The target was a DNA-binding MarR family transcriptional regulator from Actinomycetes: MDTPVEAAIRAWLRLDAAFAAFNADLMAVHGLTGAQLGMLRLVAEFGGTTTLADLRTRLSLHPASLGQLIARLADKGLVAVSPDPDDQRRRVVQLTTAGERMIAEAPLAGPVRLRQELLDPEVLASLTEGFELAVEAFGLTDYAPNGRIRR

The starting design was a 79-residue helical minibinder: SFEEEFRRIVAEYEEAAESDDDDAFERMDELGDELTEAAERHFSPELFEEYLDISDRYVVYGGDLEELAEAVLRLIRRQ

Co-folded model of the target and the binder:
Amino acid sequence: MDTPVEAAIRAWLRLDAAFAAFNADLMAVHGLTGAQLGMLRLVAEFGGTTTLADLRTRLSLHPASLGQLIARLADKGLVAVSPDPDDQRRRVVQLTTAGERMIAEAPLAGPVRLRQELLDPEVLASLTEGFELAVEAFGLTDYAPNGRIRR
Amino acid sequence: SFEEEFRRIVAEYEEAAESDDDDAFERMDELGDELTEAAERHFSPELFEEYLDISDRYVVYGGDLEELAEAVLRLIRRQ
């Protein structure tokens, strides 16, 4: 059927086109980016109410912009942010009814699906290896972030 | 320059993230606001939207701060 080269290129094209189509539909139908929807789903994983501190812990050494992402979701009416009554320095984040509807209506697809589905660890390891190999095989190493920022 | 300000804020954020201090999360929030404001002043509206998308992806998909910093520095160089 396909040569190994043709098969690899076609597999990449299918994934690339699928992500493009999913993200375009998400924006057109729901007005959200994939990352914005992903954050809503993460809040839902905490039962619909959490804190910025818990989100940072779950996300590990996270970018400075978590609070700004949450604020933008609040501006869309999808979450509500309030002070933690036990520690005024913390912020409580809660899904609104609109946020819950958004999660129910949007398809569960993309990278966050891997967190919510019980995939075989061997399948996940193969995906990891395949993506890392693709960066090298496509000659994209110079474009991939490597985490080399120092003072 | 914005690049120098960006690197300073990122370094201070990492320091706060490694701290045991009770106010570390408040410090991280303040640094995040400072970083977003600096980016908004520096980038055109279109590039600022791209900055936010890059930042959001790294936040949600679990990318680390060093990877985010490298992606942002590439964006700075495009202007």

The site centered on target residues H62 to R72. Binder helix 1 placed Y13 against the target's H62–A64 loop, while helix 2 met target R56 and Q68. On helix 3, D56 formed a salt bridge with target R72, and V59, V60 and Y61 covered a largely nonpolar target surface including A35, M39, L66 and V112. Helix 4 lay along target D142–N146.

Nothing was measured in the laboratory: all structures were predicted, and each effect was judged from the computed interface. Each trial mutated the best binder so far, termed the parent.

Trial 1, L35R+L52Y+D53E, sharply lowered computed binding. R35 gained a hydrogen bond to target S65, Y52 lay against target R72 as the leucine had, and E53 made no lasting contact. These contacts did not explain the loss, although arginine may have disturbed the binder's own packing.

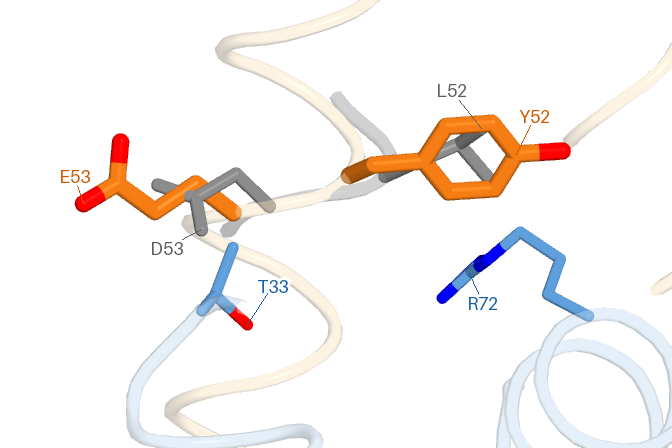
L52Y+D53E near target T33 and R72, with old side chains gray, new ones orange and target residues blue. Each close-up shows one of several predicted models, with close polar atoms joined by dashes; the discussion ignores those that don't recur across predictions.

In trial 2, D56F+D64V+L68M was predicted to destabilize the complex. F56 spread over target S65, Q68, L69 and R72 but gave up the salt bridge to R72, which binder E49 took up. Position 68 lost target P63, and position 64 stayed off the interface. Broader packing may have been a poor exchange for a well-placed charge.

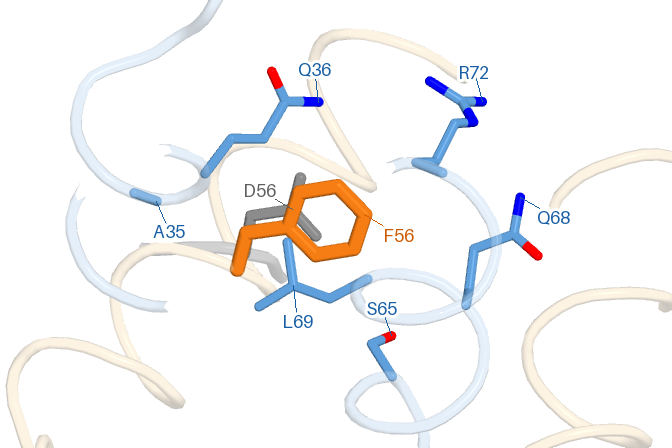
D56F among target S65, Q68, L69 and R72.

Trial 3, D53M+D56P+E70D, underperformed badly in silico. No reliable binding mode emerged, so the new contacts were unknown. Proline at 56 removed the charge that had paired with target R72 and, lacking a backbone NH, probably disrupted helix 3.

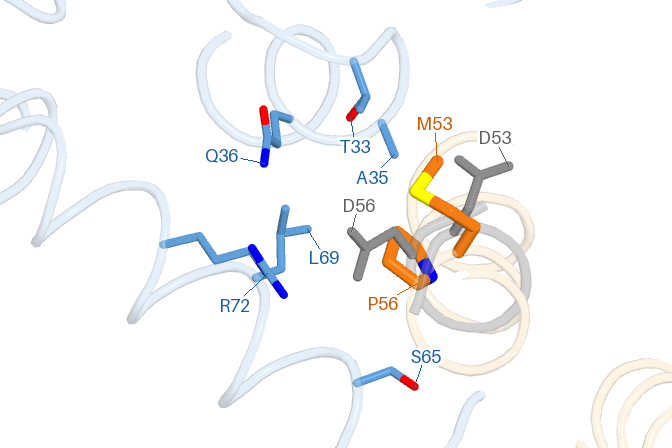
D53M+D56P with target T33, L69 and R72.

Computed binding also fell steeply in trial 4, L65K+E67P+R74G. This variant could not be placed on the target with confidence. In the parent, E67 had touched target P145, and R74 had engaged target D142 and Y143. Proline and glycine both disfavor helices and may have unsettled helix 4.

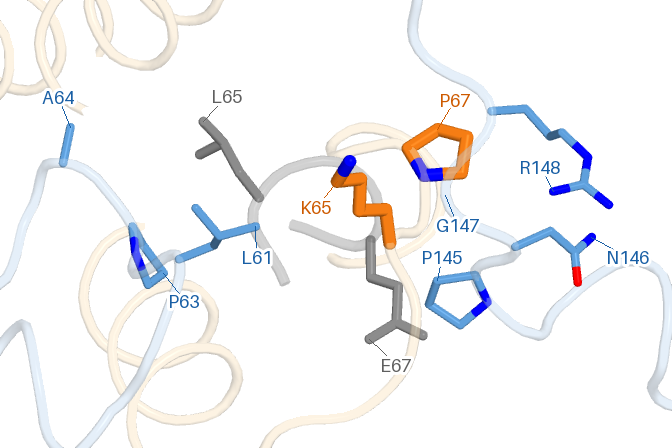
L65K+E67P laid onto the parent's pose, near target P63, A64 and P145.

The single mutation of trial 5, D29V, lowered computed binding. Aspartate had formed a salt bridge with target R56, whereas valine found no steady partner, and binder Y13 and V59 also lost interactions with target P63. This suggested that the charge pair helped position the binder.

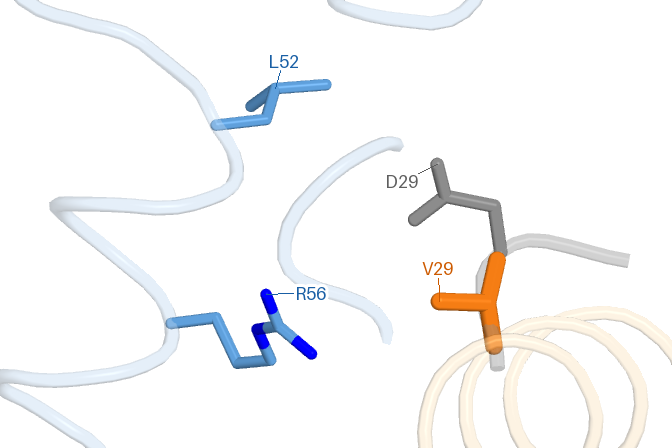
D29V beside target L52 and R56.

Trial 6, F25N, was predicted to stabilize the complex and became the parent. Phenylalanine had rested on target A53 and R56; asparagine instead hydrogen-bonded to R56. Binder M28 also reached that arginine, and E26 reached target R89. A small hydrogen-bond acceptor appeared to suit this charged patch better than an aromatic ring.

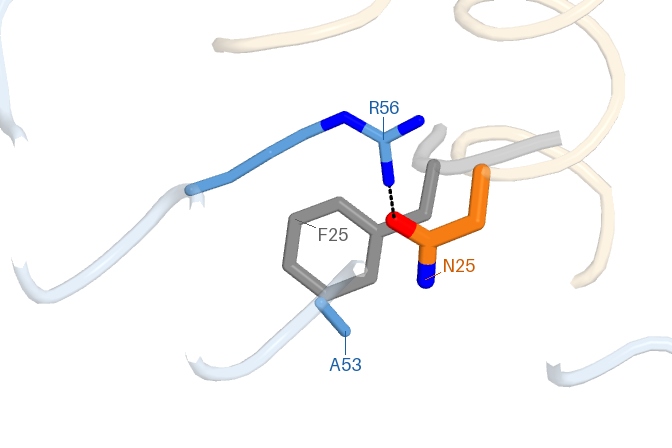
F25N beside target A53 and R56.

V60G, in trial 7, underperformed the new parent in silico. Valine had packed against target A35, G38 and M39, with its backbone hydrogen-bonded to target R115. Glycine only grazed this pocket. New contacts from binder D56 to target Q36 and from Y61 to target A35 apparently did not compensate.

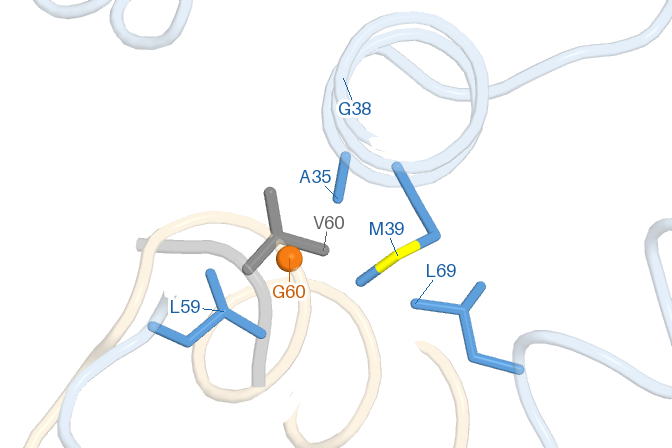
V60G with target A35, G38 and M39.

Trial 8, T36I+E66R+E67K, was predicted to destabilize the complex strongly. I36 still touched target Q68, K67 kept target P145 but lost N146, and R66 had no steady partner. Binder V60 and E70 lost their hydrogen bonds to target R115 and N146, respectively. Reversing two negative charges near the arginine-rich target tail may have caused repulsion.

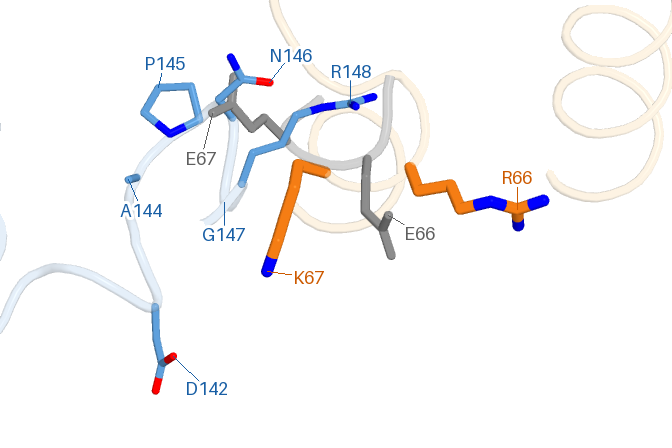
E66R+E67K near target P145, N146 and R148.

In trial 9, Y13T+E67M+E70P left computed binding essentially unchanged, and the parent was retained. Y13 had engaged target R56, H62, P63 and A64, but T13 kept only A64. M67 still touched target P145, while P70 lost the glutamate's contacts with target P145 and N146. Either the lost interactions contributed little or the mutations offset one another.

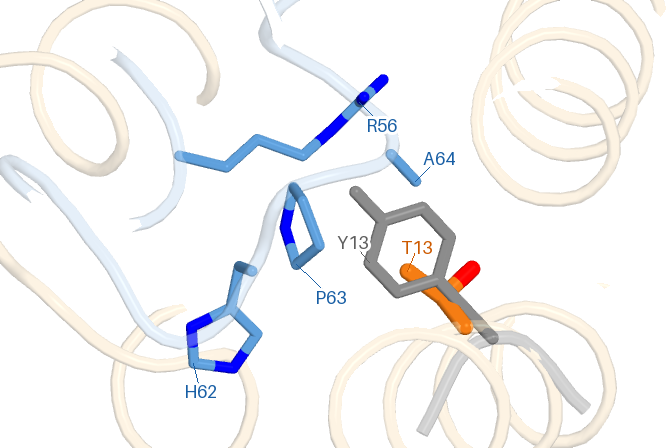
Y13T with target R56, H62, P63 and A64.

Trial 10, N25S+D29N+E67R, sent computed binding far down. S25 no longer hydrogen-bonded to target R56, and N29 replaced the salt bridge to that arginine with a hydrogen bond. R67 remained against target P145. A looser hold on R56 and added positive charge near the target tail were both plausible causes.

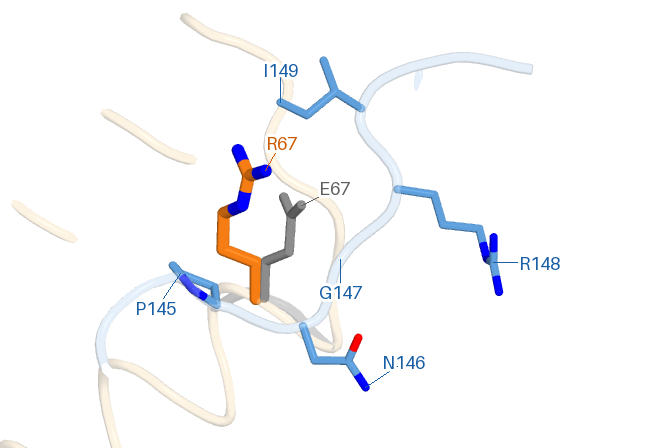
E67R near target P145, N146 and R148.

N25I+V60F+G62E, in trial 11, greatly underperformed in silico. I25 lost the hydrogen bond to target R56. F60 extended to target L42 and V112, and E62 formed salt bridges with target R58 and R115. However, the binder shifted, and its Y13 lost a hydrogen bond to target P63. The larger side chains may have pushed it into a poorer fit.

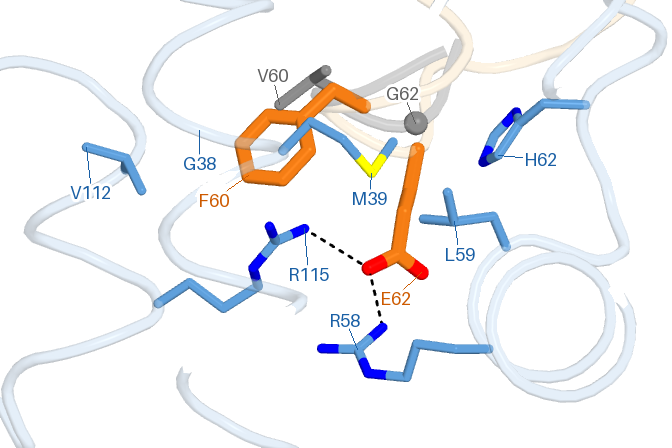
V60F+G62E among target M39, R58, V112 and R115.

Trial 12, T36E+L52K+V60A, raised computed binding, and all three mutations were carried forward. E36 kept the contact with target Q68 and added a salt bridge to target R72, against which K52 still packed. A60 retained target A35 and the backbone hydrogen bond to target R115, while binder Y61 gained packing and a hydrogen bond with A35. The new charge pair may have helped, but its effect was not isolated.

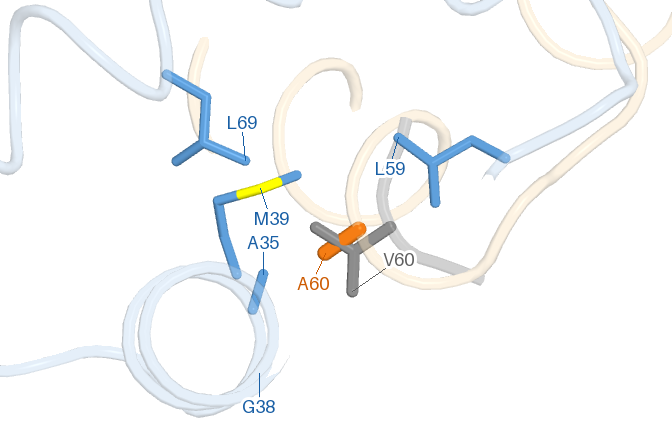
V60A with target A35, G38 and M39.

In trial 13, S1G+V59A+E66Q outperformed the parent in silico and replaced it. A59 kept target L66 and L69 but released P63 and S65. Q66 exchanged a salt bridge with target R150 for contact with G147, and G1 stayed clear of the target. Binder L65 gained a backbone hydrogen bond with target H62, suggesting that a smaller residue at 59 let the target loop resettle.

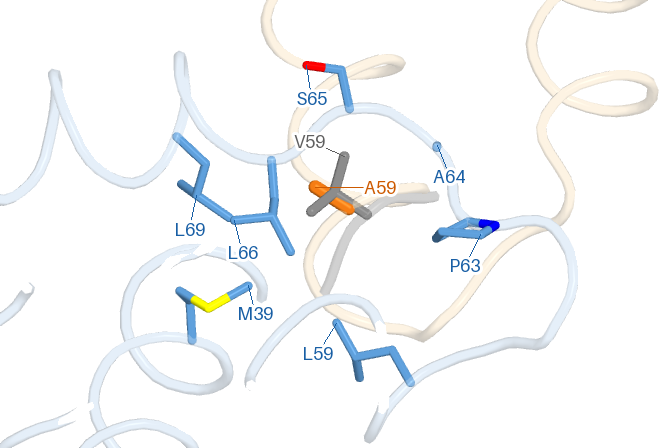
V59A among target P63, S65, L66 and L69.

Trial 14, V10F, was predicted to destabilize the complex. Neither side chain made steady contact with the target, yet binder A59 lost target L66 and L69, and contacts around target A64 and S65 rearranged. The effect was probably indirect, perhaps through altered packing of the binder's helices.

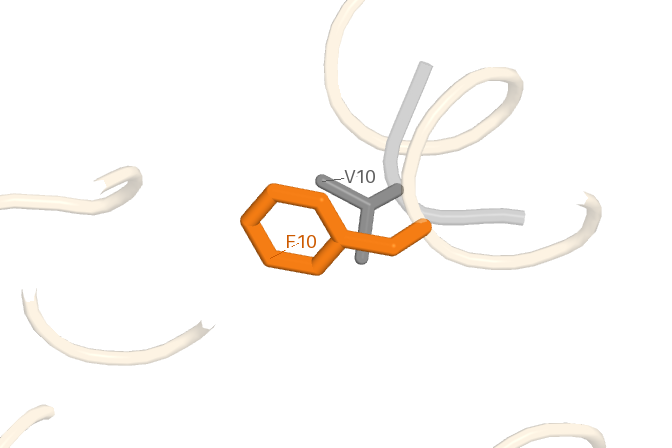
V10F, with no target residue near enough to be drawn.

With D56Y+A60D+D64T, trial 15 saw computed binding drop steeply, and no dependable complex was modelled. Y56 could not retain the salt bridge to target R72, and D60 put a charge where alanine had met nonpolar target A35. Either seemed a likelier cause than the change at 64, which had only brushed target H62.

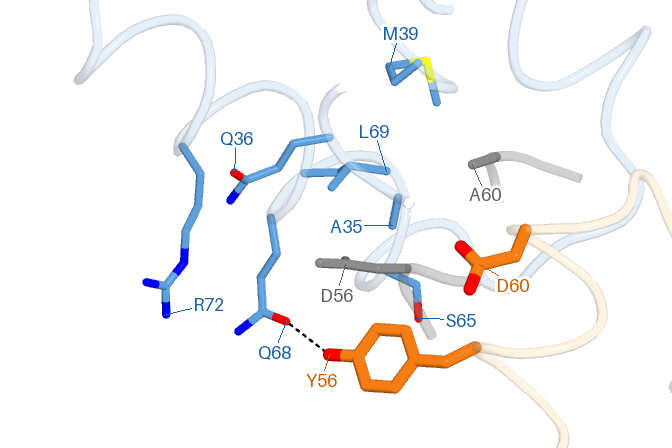
D56Y+A60D with target A35, M39, L69 and R72.

Trial 16, L65M+E70M+A71V, was predicted to stabilize the complex and became the parent. M65 kept the backbone hydrogen bond with target H62 and added packing on A64. M70 gave up hydrogen bonds to the target backbone but lay against P145, G147 and I149, while V71 closed onto P145. Binder R7 and V10 also reached target R150 and I149, respectively. A more nonpolar face on helix 4 appeared to accommodate the target tail.

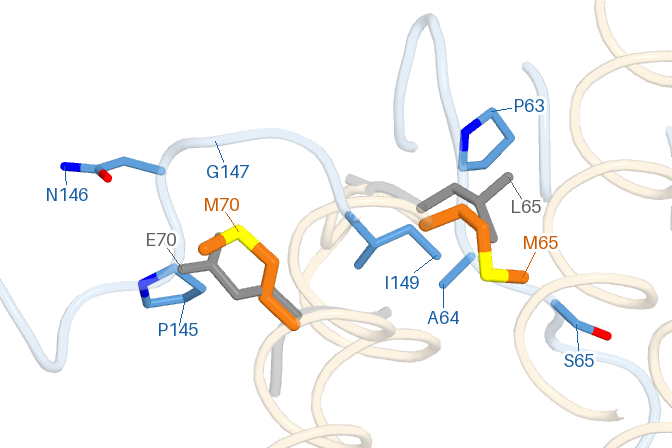
L65M+E70M with target A64, P145, G147 and I149.

In trial 17, D56V+M65Y+Q66F underperformed by a wide margin in silico. Its placement was too uncertain to assign contacts. The mutations removed the charge that D56 had offered target R72 and introduced rings where M65 had met target H62 and A64 and Q66 had met R148 and I149, possibly crowding both sites.

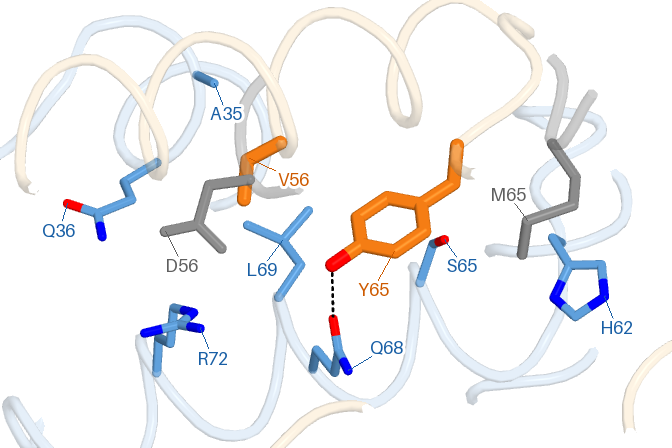
D56V+M65Y with target H62, L69 and R72.

Trial 18, D23N+E36A+Y58R, greatly reduced computed binding. A36 still touched target Q68 but lost the salt bridge to R72, while positions 23 and 58 remained at the fringe of the interface. The lost charge pair was a plausible cause, although all three mutations also made the binder less negative against an arginine-rich site.

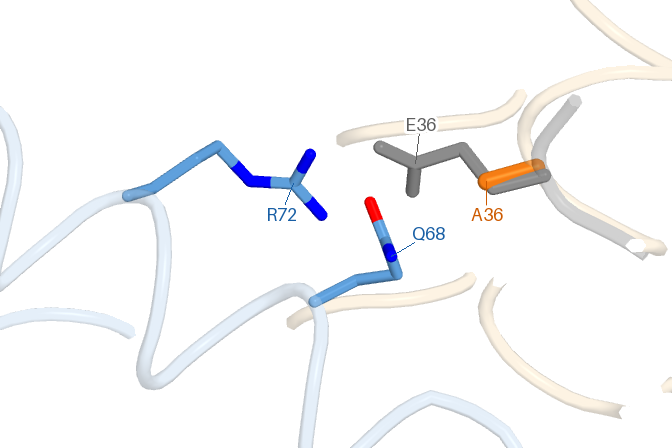
E36A beside target Q68 and R72.

The best design came from trial 16 and far outperformed the start in silico, with a confidently predicted interface. It carried S1G+F25N+T36E+L52K+V59A+V60A+L65M+E66Q+E70M+A71V.

Its sequence was: GFEEEFRRIVAEYEEAAESDDDDANERMDELGDELEEAAERHFSPELFEEYKDISDRYAAYGGDMQELAMVVLRLIRRQ

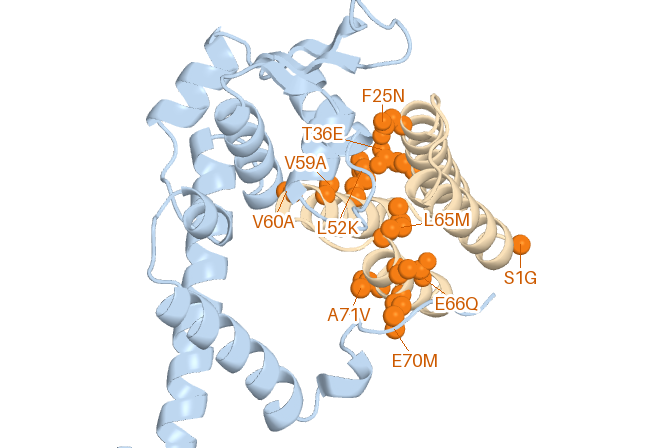
The final complex, with the target pale blue, the binder pale orange and side chains that differ from the start as orange spheres.

Overall, the predictions favored acidic and polar partners for the target's arginines: binder D29 and N25 for R56, and binder D56 and E36 for R72. Single mutations supported the first pair, whereas the second rested on combined mutations. At binder positions 59 and 60, small nonpolar side chains were favored against target L66, L69 and A35, with the backbone of 60 bonded to target R115 and Y61 packed alongside. On helix 4, the favored combination placed M65 at the target's H62–A64 loop and nonpolar M70 and V71 along target P145–I149.

The predictions disfavored removing the charge at binder position 29, glycine at 60 and phenylalanine at 10. Combined mutations also argued, less directly, against replacing D56, losing the acid at 36, bulk or charge at 60, and positive charge at 66 or 67. Proline appeared in strongly disfavored variants at 56 and 67, although one carrying it at 70 was tolerated.